The target was an alpha-amylase from Dyadobacter: MDKTTNSTWPQADIKLTIREFLKVYQKNPLAMAKLQSLIESQPALKEGSHHWRPTSEDGREFTLQRPHTDNLPYILAWSQILDDREVLCAINLDQRKQAALYVTIDQAMYAQDEKLYRFLGPGQIPAELNIEDRNGKSVRLTIPPNTLVIYGKRSMLL

The starting binder was a nanobody, numbered sequentially along its chain: EVQLVESGGGLVQAGGSLRLSCAASGFDIDVSITYWYRQAPGKEREWVAAIIGEGFTNYADSVKGRFTISRDNSKNTVYLQMNSLKPEDTAVYYCNVFDLFSPSPKPDYWGQGTQVTVSS

Here is the predicted structure of the unmutated complex.
Amino acid sequence: MDKTTNSTWPQADIKLTIREFLKVYQKNPLAMAKLQSLIESQPALKEGSHHWRPTSEDGREFTLQRPHTDNLPYILAWSQILDDREVLCAINLDQRKQAALYVTIDQAMYAQDEKLYRFLGPGQIPAELNIEDRNGKSVRLTIPPNTLVIYGKRSMLL
Amino acid sequence: EVQLVESGGGLVQAGGSLRLSCAASGFDIDVSITYWYRQAPGKEREWVAAIIGEGFTNYADSVKGRFTISRDNSKNTVYLQMNSLKPEDTAVYYCNVFDLFSPSPKPDYWGQGTQVTVSS
Repeated sequence: MDKTTNSTWPQADIKLTIREFLKVYQKNPLAMAKLQSLIESQPALKEGSHHWRPTSEDGREFTLQRPHTDNLPYILAWSQILDDREVLCAINLDQRKQAALYVTIDQAMYAQDEKLYRFLGPGQIPAELNIEDRNGKSVRLTIPPNTLVIYGKRSMLL
Repeated sequence: EVQLVESGGGLVQAGGSLRLSCAASGFDIDVSITYWYRQAPGKEREWVAAIIGEGFTNYADSVKGRFTISRDNSKNTVYLQMNSLKPEDTAVYYCNVFDLFSPSPKPDYWGQGTQVTVSS
């Protein structure tokens, strides 16, 4: 059962959230250089269509991002999709708390027993993710504080 | 419709300066990612500079120290200040603006470009 809505946040709220995240994240020049390199090697990140991805803490109730406190969400999750290639992205704006939650992915493009692989993120988060049959298809992401994580199919790593 | 318009090119003598502009319409550059590329006749297009986030910048080695990328959000415009120009900087310059973090109308990835010609 898909409990996802197509409602979008006001664009200004989304931009404020991204701006606040980038204020801290860009202070890590190694992470920013890896992101730039990944963008250049993964056409889906530039040219793909953007899809907000519902999330769930318990794996049962999935919702799109909402303001967590005051005016800003702490978690944004989305995919970039180009043809049959999906790159799953998420940010955690929280300064202190790690997030671990289920994130939906494309319903149709994955073979049985296929996994997602870490393209970007610190080494302590999982290098590969099992795809689970929750709200269609989903993965359980671990997102450290002030962190961008990016996952995709192994075949897209070269 | 989303459009990118490069301007500011021209003919300049070696050692001179030019300031290129990339004006975006129908697309906000505020948290977007902007790359400048250039293409000389008979050569492949090459990356020149990038601006990401609130001011992270990076440059190709061939232009580092001479070129500066910047952005004015109130004018929805990205700039490339080019100083100490050399004949090998002669090329058509293109900007490419995209938004990784949120949905936006997709701009044409390549604008018309603006010609820079540096004479000796």

All structures and outcomes here are computed predictions, and none has been tested in the lab.

The first trial made the binder substitutions D30N, A50E, S102P and S104T. Benchmarked against the starting design, the variant ranked far lower for predicted binding. The binder's D30 had formed a salt bridge with the target's R19, which a neutral asparagine cannot keep, while the other three positions had made little or no contact. The variant could not be placed reliably on the target, so the cause stayed open, and the starting design remained the parent.

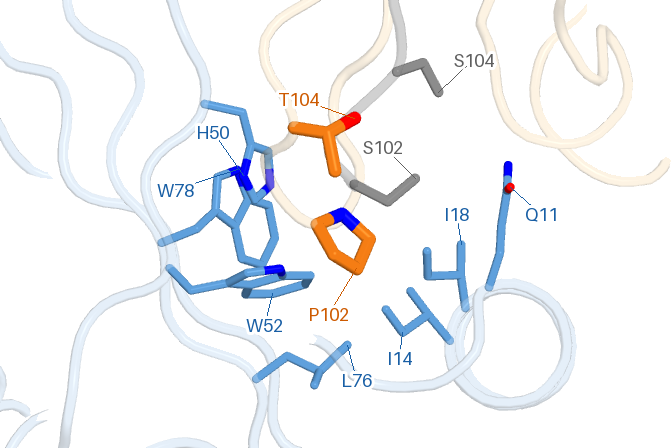
S102P and S104T laid onto the parent's pose near the target's I14, H50 and W52, with old side chains gray, new ones orange and target residues blue. Here and below, any dashes link polar atoms that lie close in one sampled model; the discussion ignores those that don't recur across predictions.

Trial 2 combined G55N, F56Y and Y109M. With these adopted, the target was expected to be held far more weakly. In the parent, F56 rested on the target's M32, Y109 hydrogen-bonded to the backbone of target K46 and leaned on E47, and G55 grazed target Q26. No dependable pose emerged, but losing the tyrosine's hydrogen bond or the glycine's flexibility may have hurt.

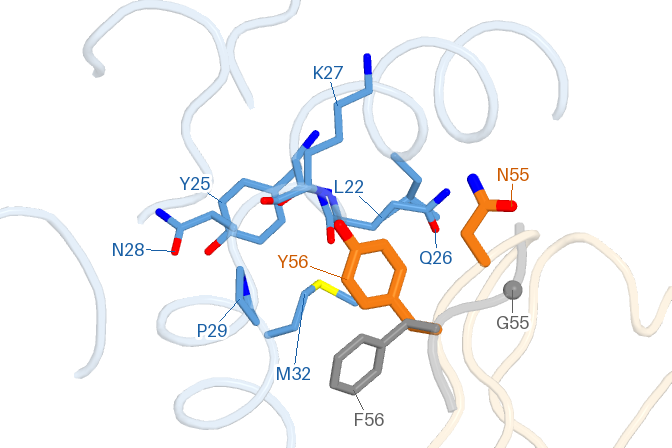
F56Y and G55N laid onto the parent's pose beside the target's Q26, P29 and M32.

Trial 3 brought F98D, L100E and P103L into the binder's CDR3 loop. The model said they greatly weakened the interface. F98 had lain against the target's I39 and K46, L100 against its L45 and Q80, and P103 against its H50 and W52. Burying two carboxylates on this largely nonpolar surface would probably be costly, though there was no trustworthy structure to confirm it.

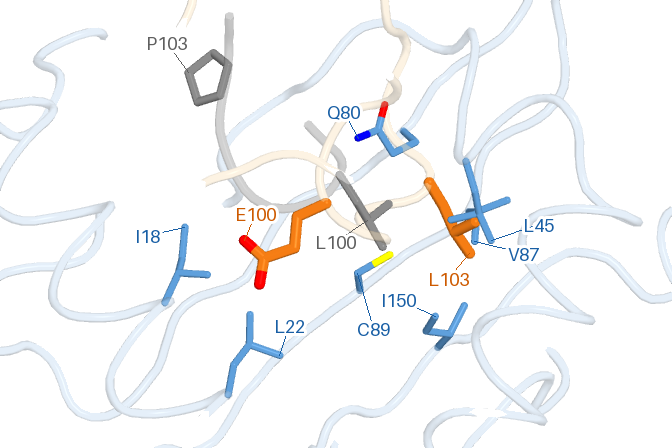
L100E and P103L overlaid on the parent's pose, with the target's L45, Q80 and C89.

Trial 4 tested G55S, P103M and S104D. The variant's predicted affinity fell sharply, and its position on the target was unresolved. Of the replaced residues, only P103 had made substantial contact, with the rings of the target's H50 and W52. Proline both fits against aromatic rings and stiffens a loop, making its loss a plausible but unproven cause.

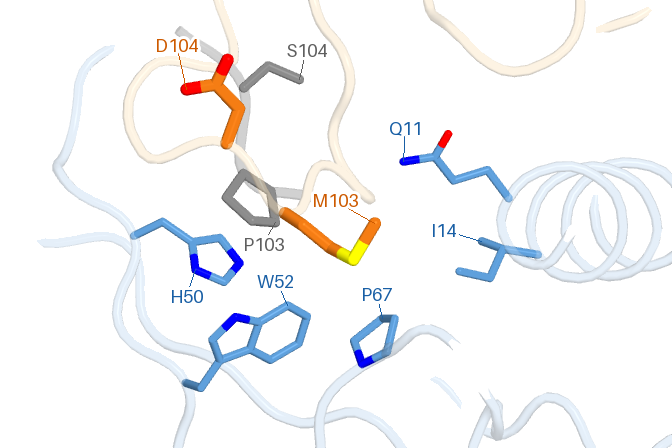
P103M and S104D near the target's H50, W52 and P67.

Trial 5 made D28R, E54V and F101L. After these substitutions, the computed affinity was much lower, with no convincing pose. D28R reversed a charge that had paired with the target's K15. E54V changed a residue lying along target K23, and F101L removed a ring from among target I18, L22 and W78. Any of them could have contributed.

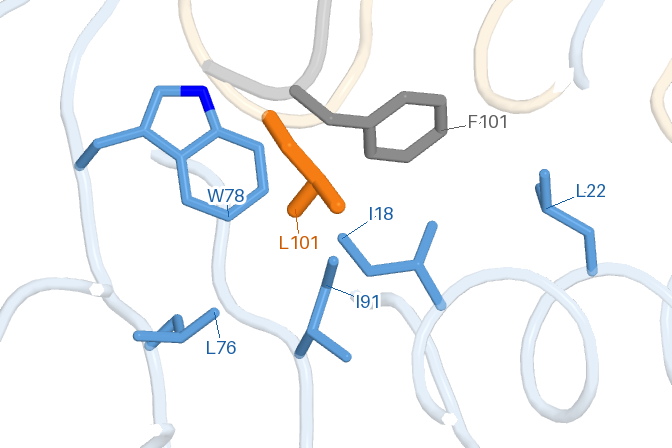
F101L among the target's I18, L22 and W78.

Trial 6 introduced V31Y alone into the parent, and predicted binding declined steeply. The compact valine had nestled against the target's K15, I18 and R19, whereas the variant found no settled pose. In this parent's arrangement, there may have been too little room for tyrosine.

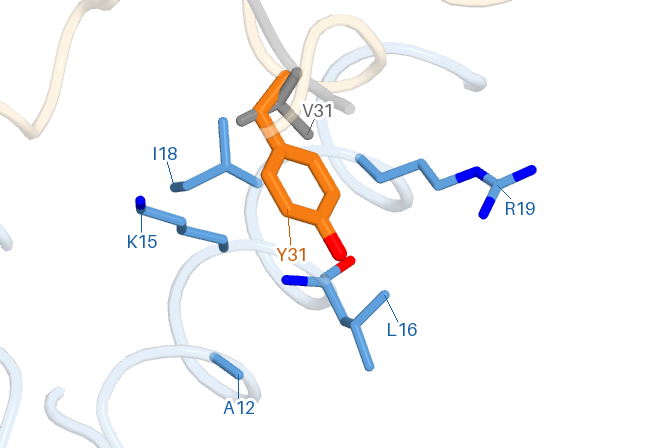
V31Y beside the target's K15, I18 and R19.

Trial 7 was another single substitution, N58E. Compared with the parent, it ranked far lower for modelled binding. The binder's N58 had hydrogen-bonded to the target's Q36. Glutamate is longer, charged and unable to donate a hydrogen bond, so it perhaps suited that site poorly, although its own contacts could not be established.

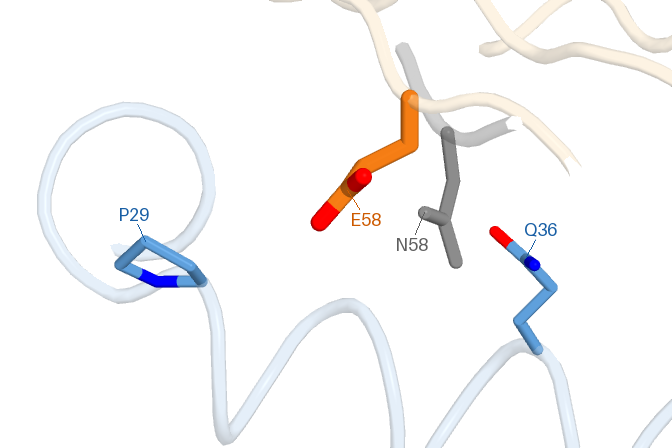
N58E with the target's P29 and Q36.

Trial 8 grouped G55P, L100F, P103G and K106R. With this set in place, the binder was predicted to hold the target much more weakly. L100 had made backbone hydrogen bonds to the target's W78 and Q80, and K106 had bonded to the backbone of target K46. Exchanging glycine and proline could have reshaped two loops at once, but without a credible pose no substitution could be singled out.

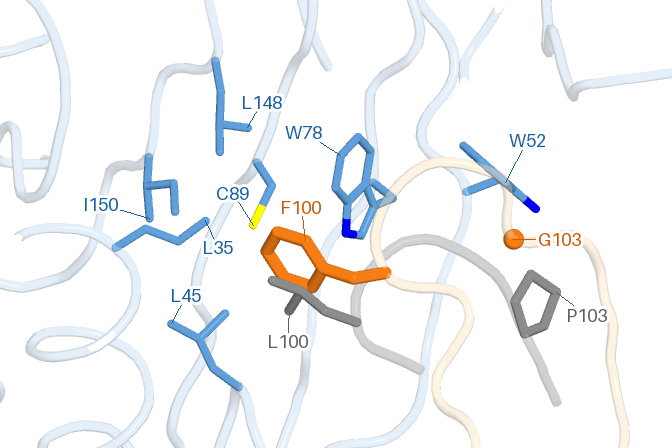
L100F and P103G near the target's L35, L45, W52 and W78.

Trial 9 tried F98W, L100N and Y109N. According to the model, they weakened the interface. W98 reached the target's L35, I39 and L45, and both it and N100 hydrogen-bonded to that L45's backbone. N109, however, lost the tyrosine's hold on target K46 and E47, and position 100 gave up its nonpolar contact with target L45. Those losses may have outweighed the gains, and the starting design was still the parent.

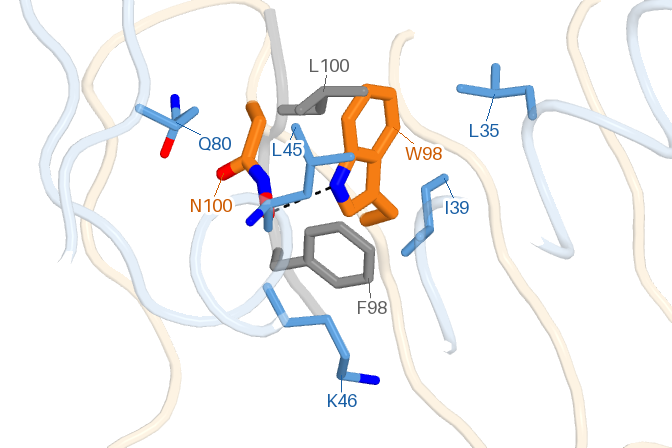
L100N and F98W with the target's L35, I39, L45 and Q80.

Trial 10 combined F98L, L100F and D108N. The variant's predicted affinity increased, and it became the parent. L98 kept the contacts with the target's I39 and K46. F100 no longer showed the leucine's backbone hydrogen bonds, but settled among target L35, I39, L45, W78 and C89. N108 met target K46, where the aspartate had made no lasting contact, though the binder's K106 lost its bond there.

Filling a hydrophobic pocket with a ring is an attractive explanation, but the substitutions were not separated. L100F had also appeared in trial 8, a reminder that a group's result is not a verdict on each member.

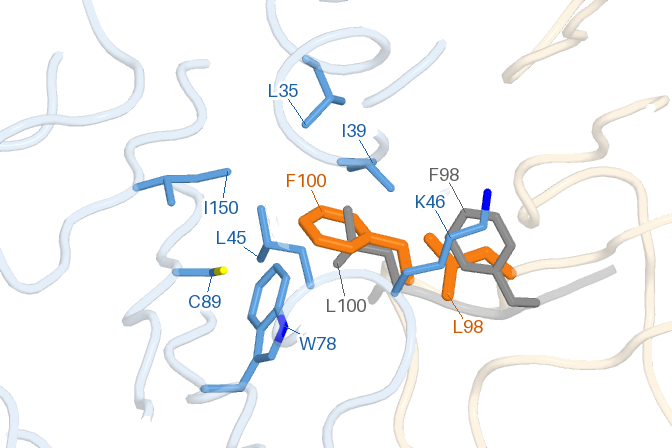
L100F and F98L among the target's L35, I39, L45, K46 and W78.

Trial 11 added I33F, P103T and P107N to the new parent. Afterward, the modelled affinity was lower. F33 gained contact with the target's L35 and I39, but the binder's F100 lost touch with that L35. T103 only brushed target W52, where proline had pressed on I14 and W52, and position 107 stayed marginal. Losing the proline's fit may have cost more than the new ring supplied.

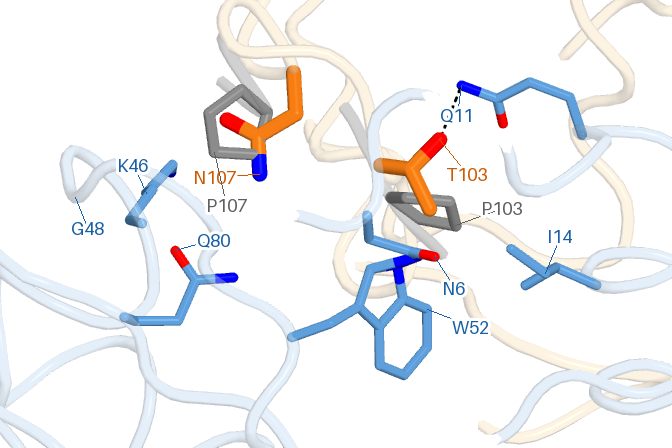
P103T and P107N near the target's I14, W52, K46 and Q80.

Trial 12 made Y35F, I52V, D99I and F101L. When these entered the parent, predicted binding declined sharply. The pose shifted, and L101 touched the target's I18, W52 and P67, leaving behind the L22 that phenylalanine had reached. F35 met target I39 in place of K46, V52 kept target M32, and position 99 still had no stable contact. The binder's F100 also came away from target L35 and I39, suggesting that the hydrophobic center had loosened.

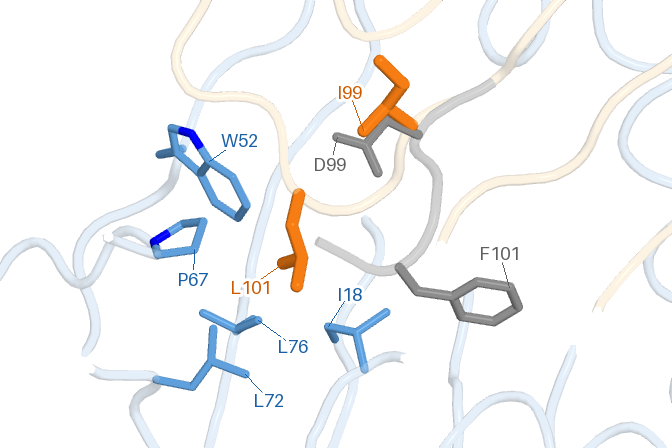
F101L and D99I, with the parent laid onto the new pose, near the target's I18, W52 and P67.

Trial 13 tested F27L alone, in CDR1. Set against the parent, the variant ranked higher for predicted binding and was carried forward. Neither side chain touched the target consistently, so the contacts do not explain the gain.

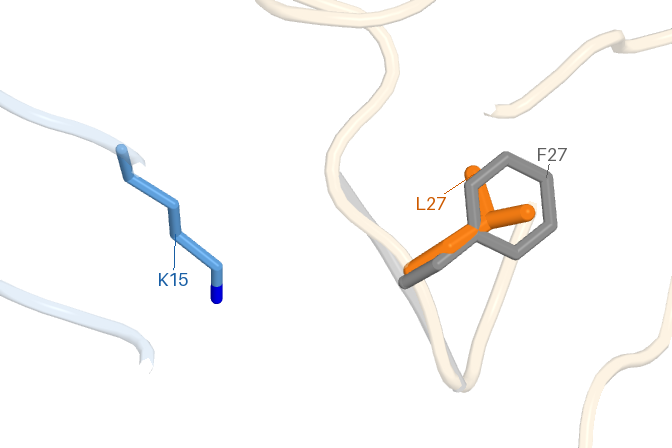
F27L with the target's K15.

Trial 14 combined V31Y, I33F, Y35S and I52F. With these adopted, the target was expected to be held more tightly, and the variant became the parent. Y31 lay along the target's R19, L22 and K23, where valine had met I18 and R19. F33 turned a glancing contact with target I39 into packing across M32, L35, Q36 and I39, while F52 kept target M32 and added L22 and Q26. S35 gave up the contact with target K46, and the binder's D28 lost its salt bridge to target K15.

V31Y had fared badly alone, so its effect evidently depended on its surroundings. Perhaps the small serine, or the substitutions inherited from earlier trials, let the binder sit in a way that accommodated the new rings.

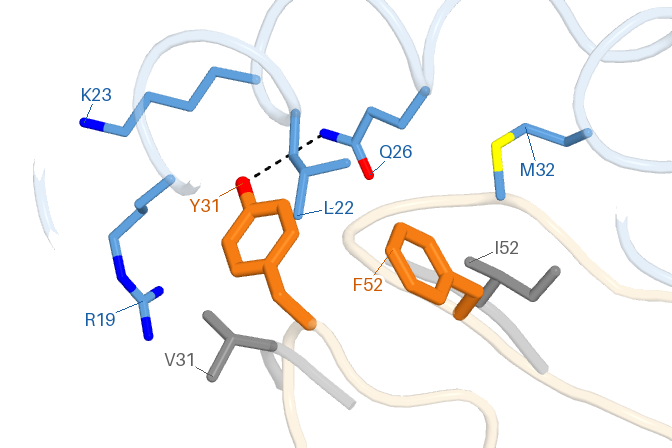
V31Y and I52F, with the parent laid onto the new pose, beside the target's R19, L22, K23, Q26 and M32.

Trial 15 made the single substitution F101I. The model said it weakened the interface, and the parent was kept. Isoleucine retained the target's I18 and L22 and picked up W78, but no longer reached L35 or L148. Elsewhere, binder D99 gained a salt bridge to target K15, while E54 lost a hydrogen bond to target Q26 and P103 lost target I14. The longer, flat ring probably filled this site better.

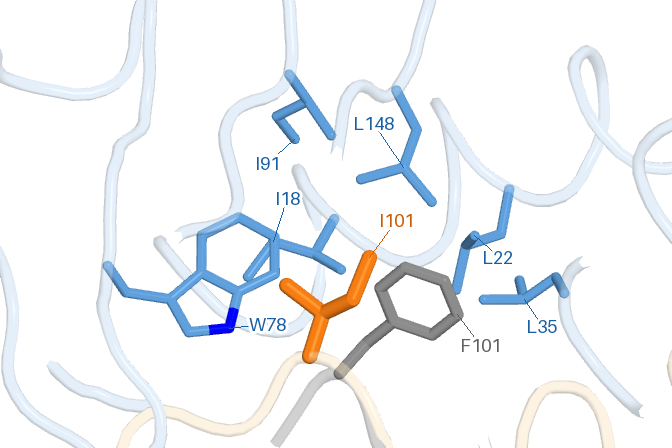
F101I among the target's I18, L22, L35, W78 and L148.

The best design was therefore the one from trial 14, carrying F27L, V31Y, I33F, Y35S, I52F, F98L, L100F and D108N. It ranked far above the start for predicted binding, with a confidently modelled interface.

Its sequence was: EVQLVESGGGLVQAGGSLRLSCAASGLDIDYSFTSWYRQAPGKEREWVAAIFGEGFTNYADSVKGRFTISRDNSKNTVYLQMNSLKPEDTAVYYCNVLDFFSPSPKPNYWGQGTQVTVSS

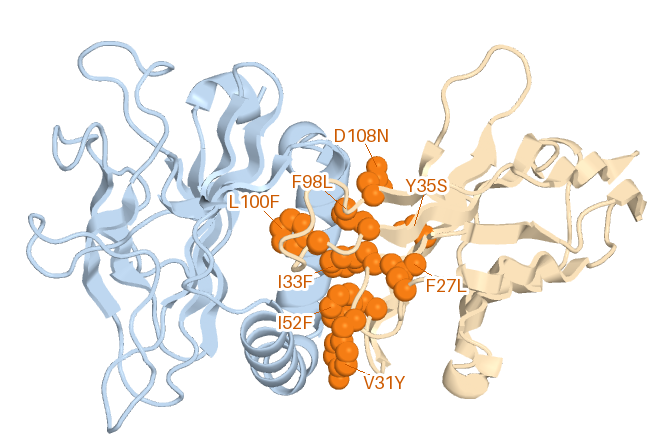
The whole final complex, with the target pale blue, the binder pale orange and side chains that differ from the start as orange spheres.

Overall, the predictions favored a binder that covers the nonpolar faces of the target's helices, around I18, L22, M32, L35, I39 and L45, with aromatic rings. On the binder, that meant phenylalanine at 33, 52, 100 and 101 and tyrosine at 31, accompanied by leucine at 98 and a small serine at 35. Of these, only F101 was supported by an isolated substitution, so the others are best kept in their groups. Leucine was also preferred at 27, without direct contact.

Around that center, the predictions favored keeping polar partners: binder aspartates at 28 and 30 for target R19, E54 for target Q26, N58 for target Q36, Y37 and N96 for target K46, and N108 for target E47. They argued against glutamate at 58, smaller aliphatic residues at 101 and tyrosine at 31 without supporting changes. Less directly, since these came in groups, they favored avoiding acids at 98 and 100 and leaving the binder's P103 in place against the target's I14 and W52.